# Variants of an antibody Fv against a YlxP-like protein

Target, a YlxP-like protein: MSIGSLIIEAMIYNAQSLKQKRSVTKSVAARLKQRLNVSIAEINHQDVWQRTEWAIVSVSAEKKQAEKELQKAISILETYNDLEITNITWEWL

Starting Fv: VH: QVQLVQSGAEVKKPGASVKVSCKAFGYIFVFHLMHWVRQAPGQGLEWVGWINPRKGRTNYAQKFQGRVTMTRDTSISTAYMELSRLRSDDTAVYYCARHVFGNLDFDIWGQGTMVTVSS VL: DIQMTQSPSSVSASVGDRVTIACRASESISKYLNWYQQRPGKAPQLLIYAASSLQSGVPSRFSGSGSGTDFTLTINSLQPEDFATYYCQQSNVNSVTFGGGTKLEIK

A model of the two together, with the target as the first chain:
Amino acid sequence: MSIGSLIIEAMIYNAQSLKQKRSVTKSVAARLKQRLNVSIAEINHQDVWQRTEWAIVSVSAEKKQAEKELQKAISILETYNDLEITNITWEWL
Amino acid sequence: QVQLVQSGAEVKKPGASVKVSCKAFGYIFVFHLMHWVRQAPGQGLEWVGWINPRKGRTNYAQKFQGRVTMTRDTSISTAYMELSRLRSDDTAVYYCARHVFGNLDFDIWGQGTMVTVSS
Amino acid sequence: DIQMTQSPSSVSASVGDRVTIACRASESISKYLNWYQQRPGKAPQLLIYAASSLQSGVPSRFSGSGSGTDFTLTINSLQPEDFATYYCQQSNVNSVTFGGGTKLEIK
Repeated sequence: MSIGSLIIEAMIYNAQSLKQKRSVTKSVAARLKQRLNVSIAEINHQDVWQRTEWAIVSVSAEKKQAEKELQKAISILETYNDLEITNITWEWL
Repeated sequence: QVQLVQSGAEVKKPGASVKVSCKAFGYIFVFHLMHWVRQAPGQGLEWVGWINPRKGRTNYAQKFQGRVTMTRDTSISTAYMELSRLRSDDTAVYYCARHVFGNLDFDIWGQGTMVTVSS
Repeated sequence: DIQMTQSPSSVSASVGDRVTIACRASESISKYLNWYQQRPGKAPQLLIYAASSLQSGVPSRFSGSGSGTDFTLTINSLQPEDFATYYCQQSNVNSVTFGGGTKLEIK
């Protein structure tokens, strides 16, 4: 059993309110949960308009499968034009 | 050890361009933004912009729009900043600095590159 | 862009003194303010992040406080190695801005 996590910092370029930011972050969370077998939570910057930090977690019998799922999560995040991944940290449990 | 090593000092005439390099060691280059910050002699710090080395996307301070270009070569873990149409008030030390996870702070700085613009 | 105003621009002080440096943002930046120390001829070094968190290896005589628009850096019991220039920097928005700096000189 392998539990993989990503800690991702991102910028949300044009957010001018927490409402605009949360529109983006809720869309991201919904899309990841719809497409992938992952859990996602905002773990920092909840009160900041143009920044977010996520933990994204995948569990699998094998490390390579959890890693593939988490790399798909990064790829989906990179399709958002108003989002810029600024830092990536991988952790394995 | 994590470090950033910059290219050597440059002397340029007004109207020319300069390209400064910043090579990263000891960490995964594409996992961090790279910032550029300059400091004129006896003056404060001035943010120039950042590049995301993973995708090559850039964000420049408004003052430098149209004159600065930031690029990178991921195969050699090197970031570049090119400043064109140089003028005497571009004389400064130019630093690269690594973006730190979580707080948008700069934990590792290059040694700086002096660019002198004089006629 | 968020304007960062530092005061004073310079301070003359003696070893053992307590020094306070102020930084004001033109709009709220919550706790997202960093402090840097720059010694002559050297690159800046991070001291404090998120207004009040000490970077690893920074002596406890340094402290930061504030939230919103008004922030302070305090040095208790000034040491000879503390004579440098200090910069605040906002990290709340994607366009980075620095304060003008405060030069701390030996009296």

The site spans the target's strand residues E84 to W90, together with E9, M11 and R51, helix residue E78 and loop residues including Y13 and H45. Binder residues carry H: (heavy) or L: (light) and are numbered sequentially along each chain; target residues have no prefix. All structures, and all judgments of whether a change helps or harms binding, are computed rather than measured. Each mutant is built on and compared with the reference, the best design so far.

## H:R54H + H:R57K

H:R54 forms a salt bridge with E78, while H:R57 forms one with E84 and hydrogen-bonds to Y13 and the N81 backbone. With both changes, the binder is predicted to grip far worse. No reliable pose emerges, but shorter side chains may fail to reach these partners.

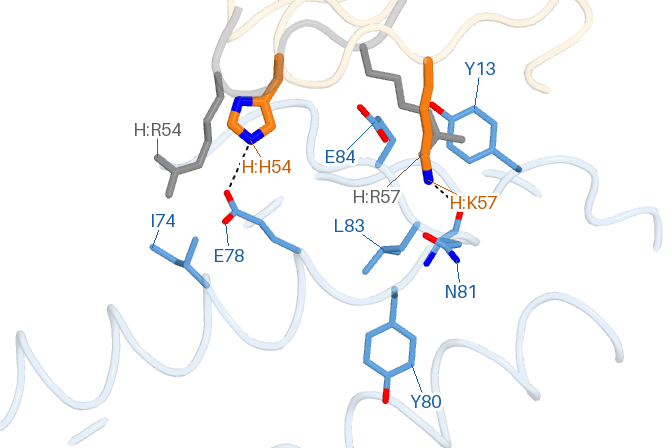
H:R54H + H:R57K near Y13, E78 and E84, with old side chains gray, new ones orange and target residues blue. These views use one predicted model apiece and draw its polar contacts as dashes; a bond that most other predictions lack is treated as absent in the text.

## H:R54S

This change replaces only the arginine paired with E78. With serine introduced, predicted affinity falls sharply. The pose is uncertain, though losing the salt bridge is a plausible cause.

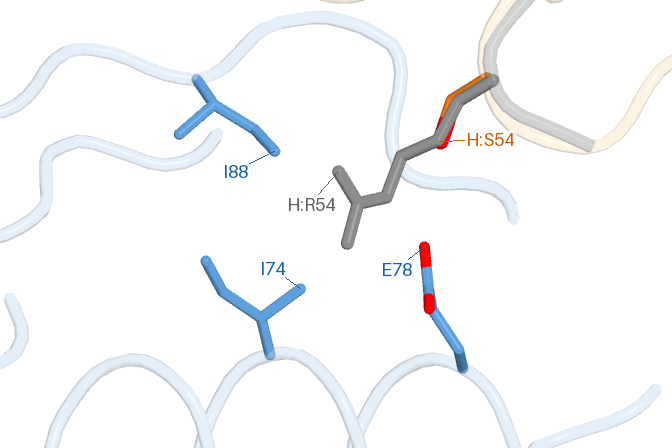
H:R54S laid onto the reference pose, near I74, E78 and I88.

## H:F31V + L:S30A

H:F31 rests against I88 and W90, whereas L:S30 only grazes D47. When both changes are applied, predicted binding goes down. No dependable pose results; valine may cover the hydrophobic patch poorly, but its effect is not isolated.

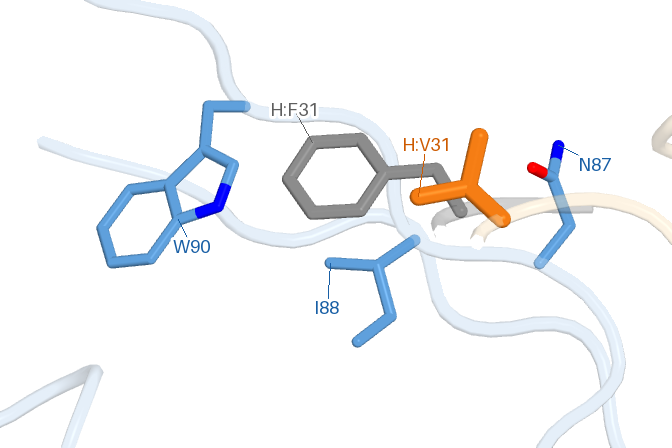
H:F31V beside N87, I88 and W90.

## H:H99Y + L:Y32S

H:H99 contacts T86, and L:Y32 hydrogen-bonds to H45 and lies against V48. This mutant is predicted to hold the target less well. Its placement is unresolved, so crowding at H:99 and loss of the light-chain ring remain conjectures.

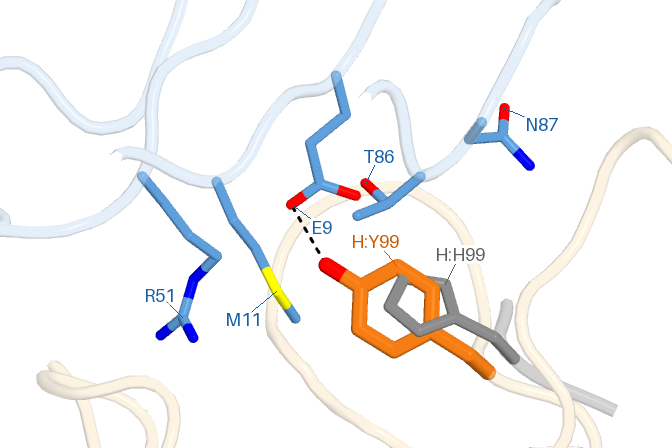
H:H99Y among E9, R51, T86 and N87.

## H:F31S + H:R57L

H:F31 covers I88 and W90, and H:R57 links Y13, N81 and E84. With these changes introduced, computed affinity drops steeply. There is no trustworthy pose, but removing both an aromatic contact and a charge pair could weaken separate parts of the interface.

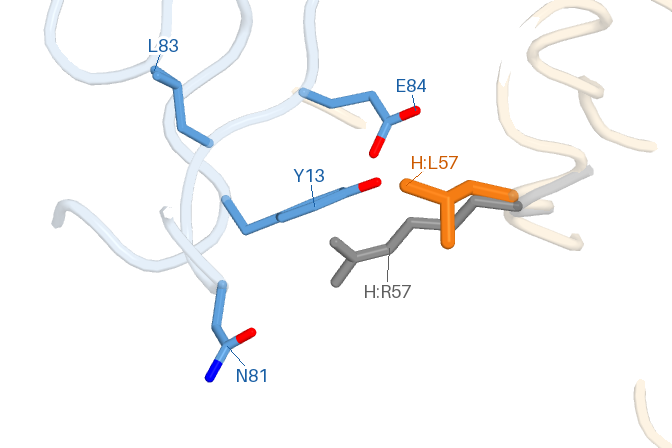
H:R57L laid onto the reference pose, near Y13, N81 and E84.

## H:F31I + L:S91N

H:F31 lies on I88 and W90, while the L:S91 backbone hydrogen-bonds to R51. If both are replaced, binding is expected to go down greatly. The complex cannot be modelled confidently, leaving the cause open.

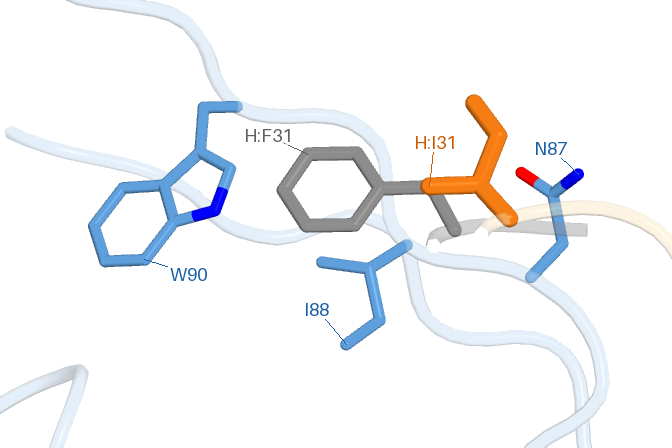
H:F31I beside N87, I88 and W90.

## H:F101S

H:F101 touches I7, E9, E53 and N87. With serine here, the binder is predicted to grip better, and this mutant becomes the reference. H:S101 still contacts E9 and N87 and adds a hydrogen bond to N87, although packing of H:W50 with M11 and H:R57 with E84 lapses. A small hydroxyl side chain probably suits this largely polar patch better than a phenyl ring.

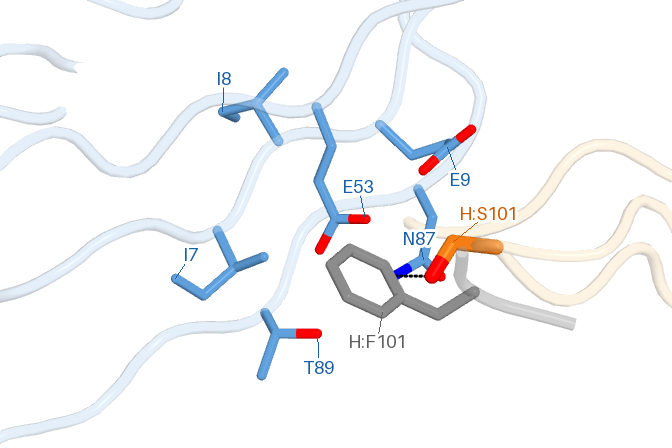
H:F101S among I7, E9, E53 and N87.

## L:S91R

L:S91 bonds to R51 through its backbone. With arginine introduced, predicted affinity rises, and the change is carried forward. L:R91 keeps that bond and forms a salt bridge with E9, which may outweigh its closeness to the positive R51. Nearby, H:H99 replaces H:G102 as a hydrogen-bond partner of E9, H:L104 leaves R51, and the lapsed H:W50 and H:R57 contacts return.

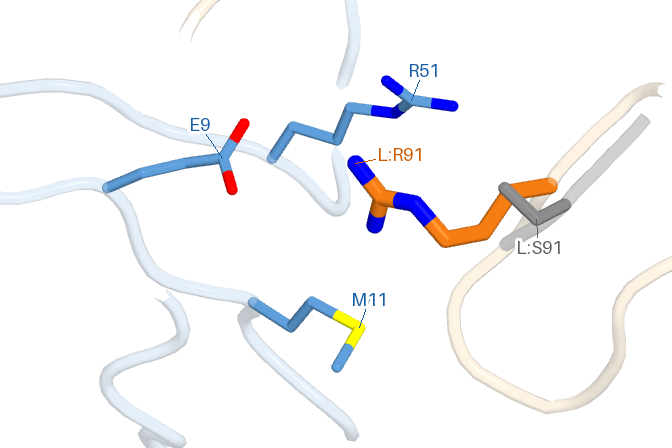
L:S91R near E9, M11 and R51.

## H:L104W + L:R91S

H:L104 has no stable target contact, while L:R91 pairs with E9. When both changes are applied, modelled binding goes up, giving a new reference. H:W104 lies against M11 and R51; the restored L:S91 gives up the salt bridge but keeps its backbone bond. This design differs from the earlier H:F101S mutant only by tryptophan, whose broad ring probably reaches surface that leucine covers poorly.

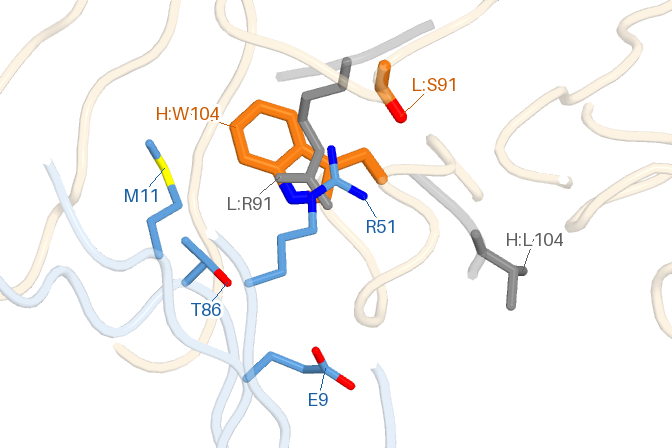
H:L104W + L:R91S near E9, M11, R51 and T86.

## H:G102A

The H:G102 backbone hydrogen-bonds to R51. With alanine, the predicted grip is weaker. H:A102 keeps the bond and adds contacts with E9 and H45, and H:V100 gains a backbone bond to N87, so contacts do not explain the decline. The loop may need glycine's conformational freedom.

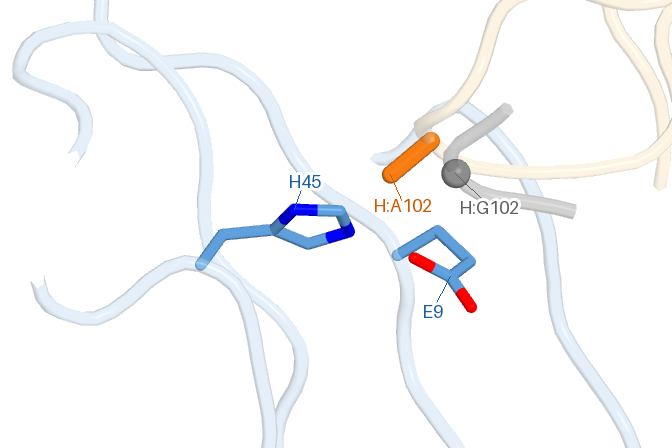
H:G102A beside E9 and H45.

## H:W104F + L:Y32I

H:W104 contacts M11 and R51, and L:Y32 engages H45 and V48. With the pair introduced, computed affinity falls. H:F104 retains both partners, whereas L:I32 touches only R51. Losing tyrosine's hydrogen bond to H45 is a likely cost, though the smaller ring at H:104 may contribute.

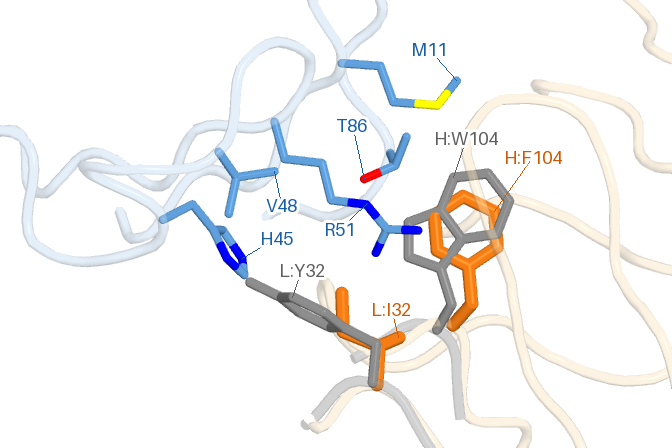
H:W104F + L:Y32I near M11, H45, V48 and R51.

## H:F31M + H:L33I

H:F31 and H:L33 make backbone-to-backbone hydrogen bonds with I88 and T86 respectively, and their side chains cover those residues and W90. If both are changed, binding is expected to drop sharply. These contacts all persist, and only a backbone bond from H:31 to N87 disappears. That hardly explains so large an effect; exact side-chain shape may matter along this strand.

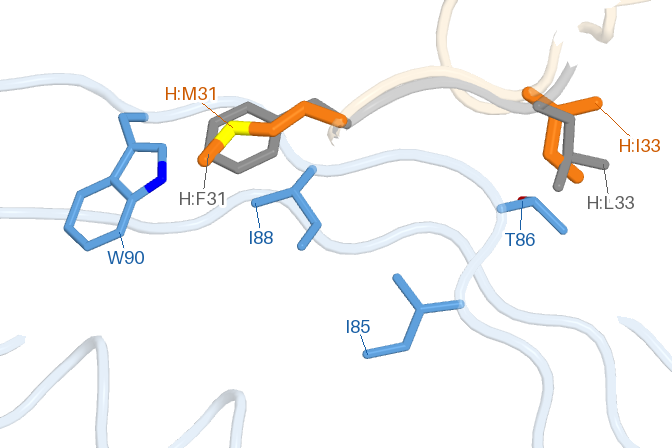
H:F31M + H:L33I along I85, T86, I88 and W90.

## H:R54Y + L:N92I

H:R54 pairs with E78, while L:N92 brushes R51. With these changes, the binder is predicted to hold far less well. H:Y54 hydrogen-bonds to E78, and L:I92 remains peripheral. H:S101 and H:W104 gain contacts, but H:L33 and H:H99 lose interactions with T86, as does H:W50 with E84. As with the other H:54 replacements, loss of positive charge is a plausible contributor.

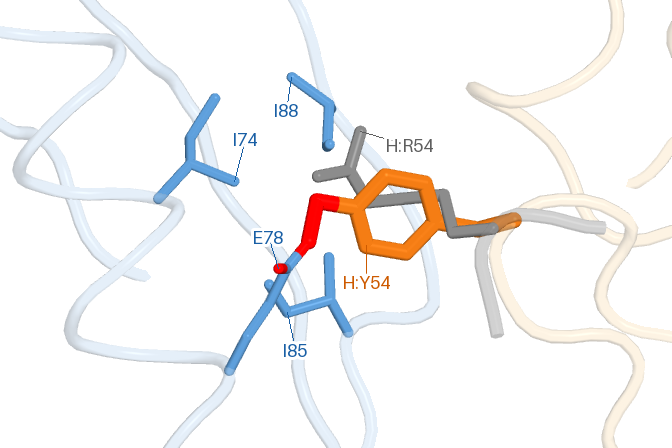
H:R54Y near I74, E78, I85 and I88.

## H:V100I + L:V93P

Neither valine contacts the target consistently in the reference. With both replaced, predicted affinity rises, and the pair is carried forward. H:I100 makes a backbone bond to N87, and L:P93 rests on Q50. H:H32 trades its N87 hydrogen bond for packing, and H:W104 leaves R51. Either change might settle its loop favorably, but their contributions cannot be separated.

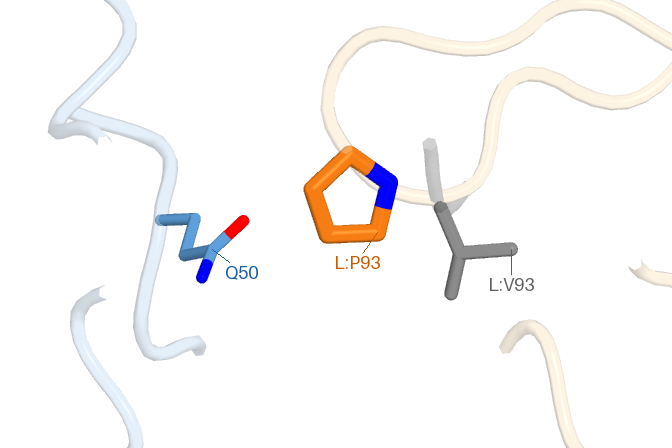
L:V93P beside Q50.

## H:H99D + H:G102I

H:H99 lies on T86, and the H:G102 backbone now bonds to both E9 and R51. When these changes are applied, computed binding goes down steeply. H:D99 leaves T86 and bonds to N87; H:I102 touches E9, A10, M11, H45 and R51 but loses the R51 bond. The added contacts may reflect crowding, and aspartate may be repelled by E9.

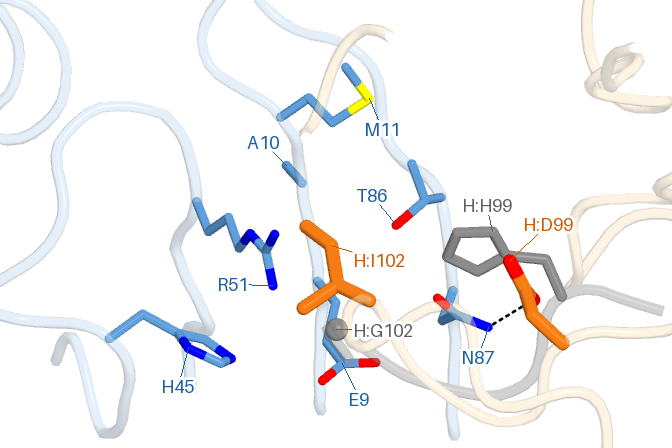
H:H99D + H:G102I among E9, H45, R51, T86 and N87.

## H:H99L + L:Y32I

H:H99 contacts T86, while L:Y32 bonds to H45 and lies against V48 and R51. With both changes, the modelled grip is far weaker. H:L99 scarcely reaches T86, L:I32 keeps only R51, and H:H32 loses its packing with N87. Branched aliphatic side chains seem to substitute poorly for one or both polar rings.

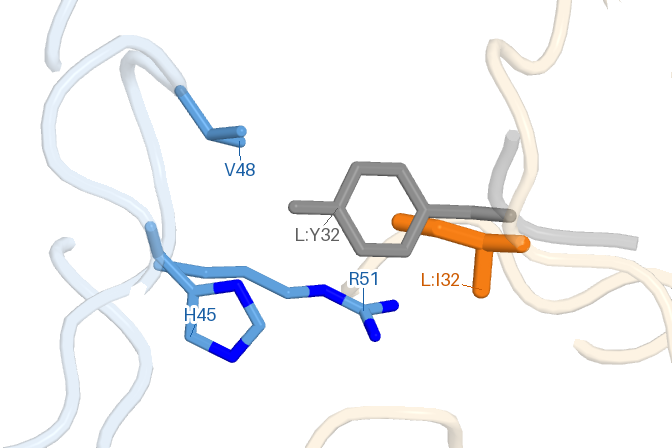
L:Y32I near H45, V48 and R51.

## H:F31P + L:S91G

H:F31 covers I88 and W90, and L:S91 now bonds to R51 through both backbone and hydroxyl. With this pair introduced, predicted affinity falls greatly. H:P31 retains I88 but loses W90, L:G91 keeps only the backbone bond, and H:N52 no longer packs against E84. Any of these losses, or altered loop flexibility, could contribute.

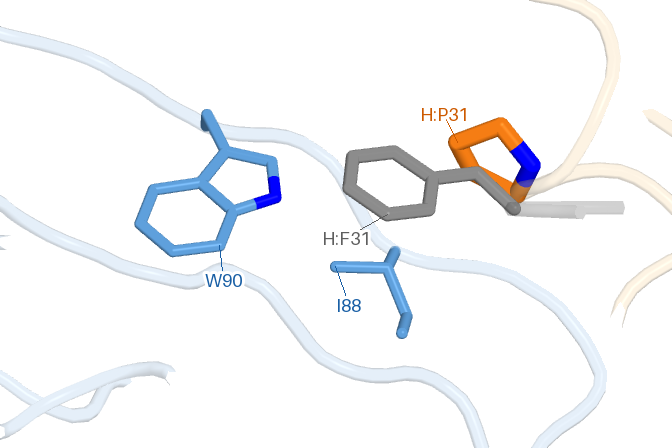
H:F31P beside I88 and W90.

## H:V100I + H:F101S + H:L104W + L:V93P

The best design carries these four changes. It has a confidently modelled interface and is predicted to bind far better than the starting Fv.

Final Fv: VH: QVQLVQSGAEVKKPGASVKVSCKAFGYIFVFHLMHWVRQAPGQGLEWVGWINPRKGRTNYAQKFQGRVTMTRDTSISTAYMELSRLRSDDTAVYYCARHISGNWDFDIWGQGTMVTVSS VL: DIQMTQSPSSVSASVGDRVTIACRASESISKYLNWYQQRPGKAPQLLIYAASSLQSGVPSRFSGSGSGTDFTLTINSLQPEDFATYYCQQSNPNSVTFGGGTKLEIK

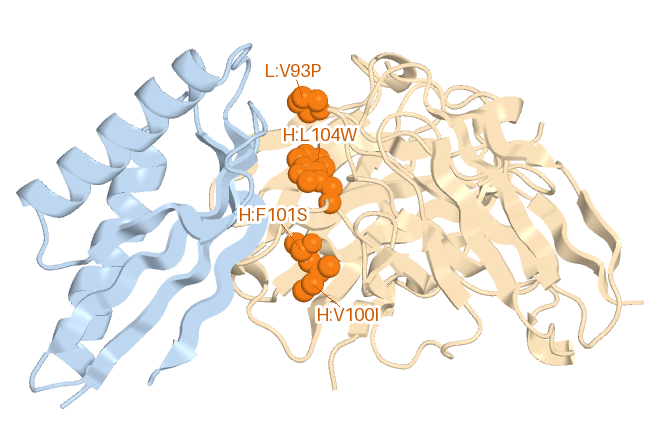
The final complex, with the target pale blue, the binder pale orange and side chains that differ from the start as orange spheres.

The predictions favor a binder that pairs its backbone with T86 and I88 through H:L33 and H:F31, with the phenyl ring covering I88 and W90. They favor arginines at H:54 and H:57 facing E78 and E84, histidine at H:99 against T86, and tyrosine at L:32 bonding to H45. Of these positions, only H:54 is tested alone.

Around E9, M11, R51 and N87, the preferred loop combines a small polar residue at H:101, glycine at H:102 and tryptophan at H:104. Isoleucine at H:100 and proline at L:93 are favored as a pair. L:91 accommodates serine or arginine, though arginine is untested alongside H:W104. The predictions argue against removing the charges facing E78 and E84, replacing the rings at H:31 and L:32, or placing bulky hydrophobic side chains at H:101 and H:102.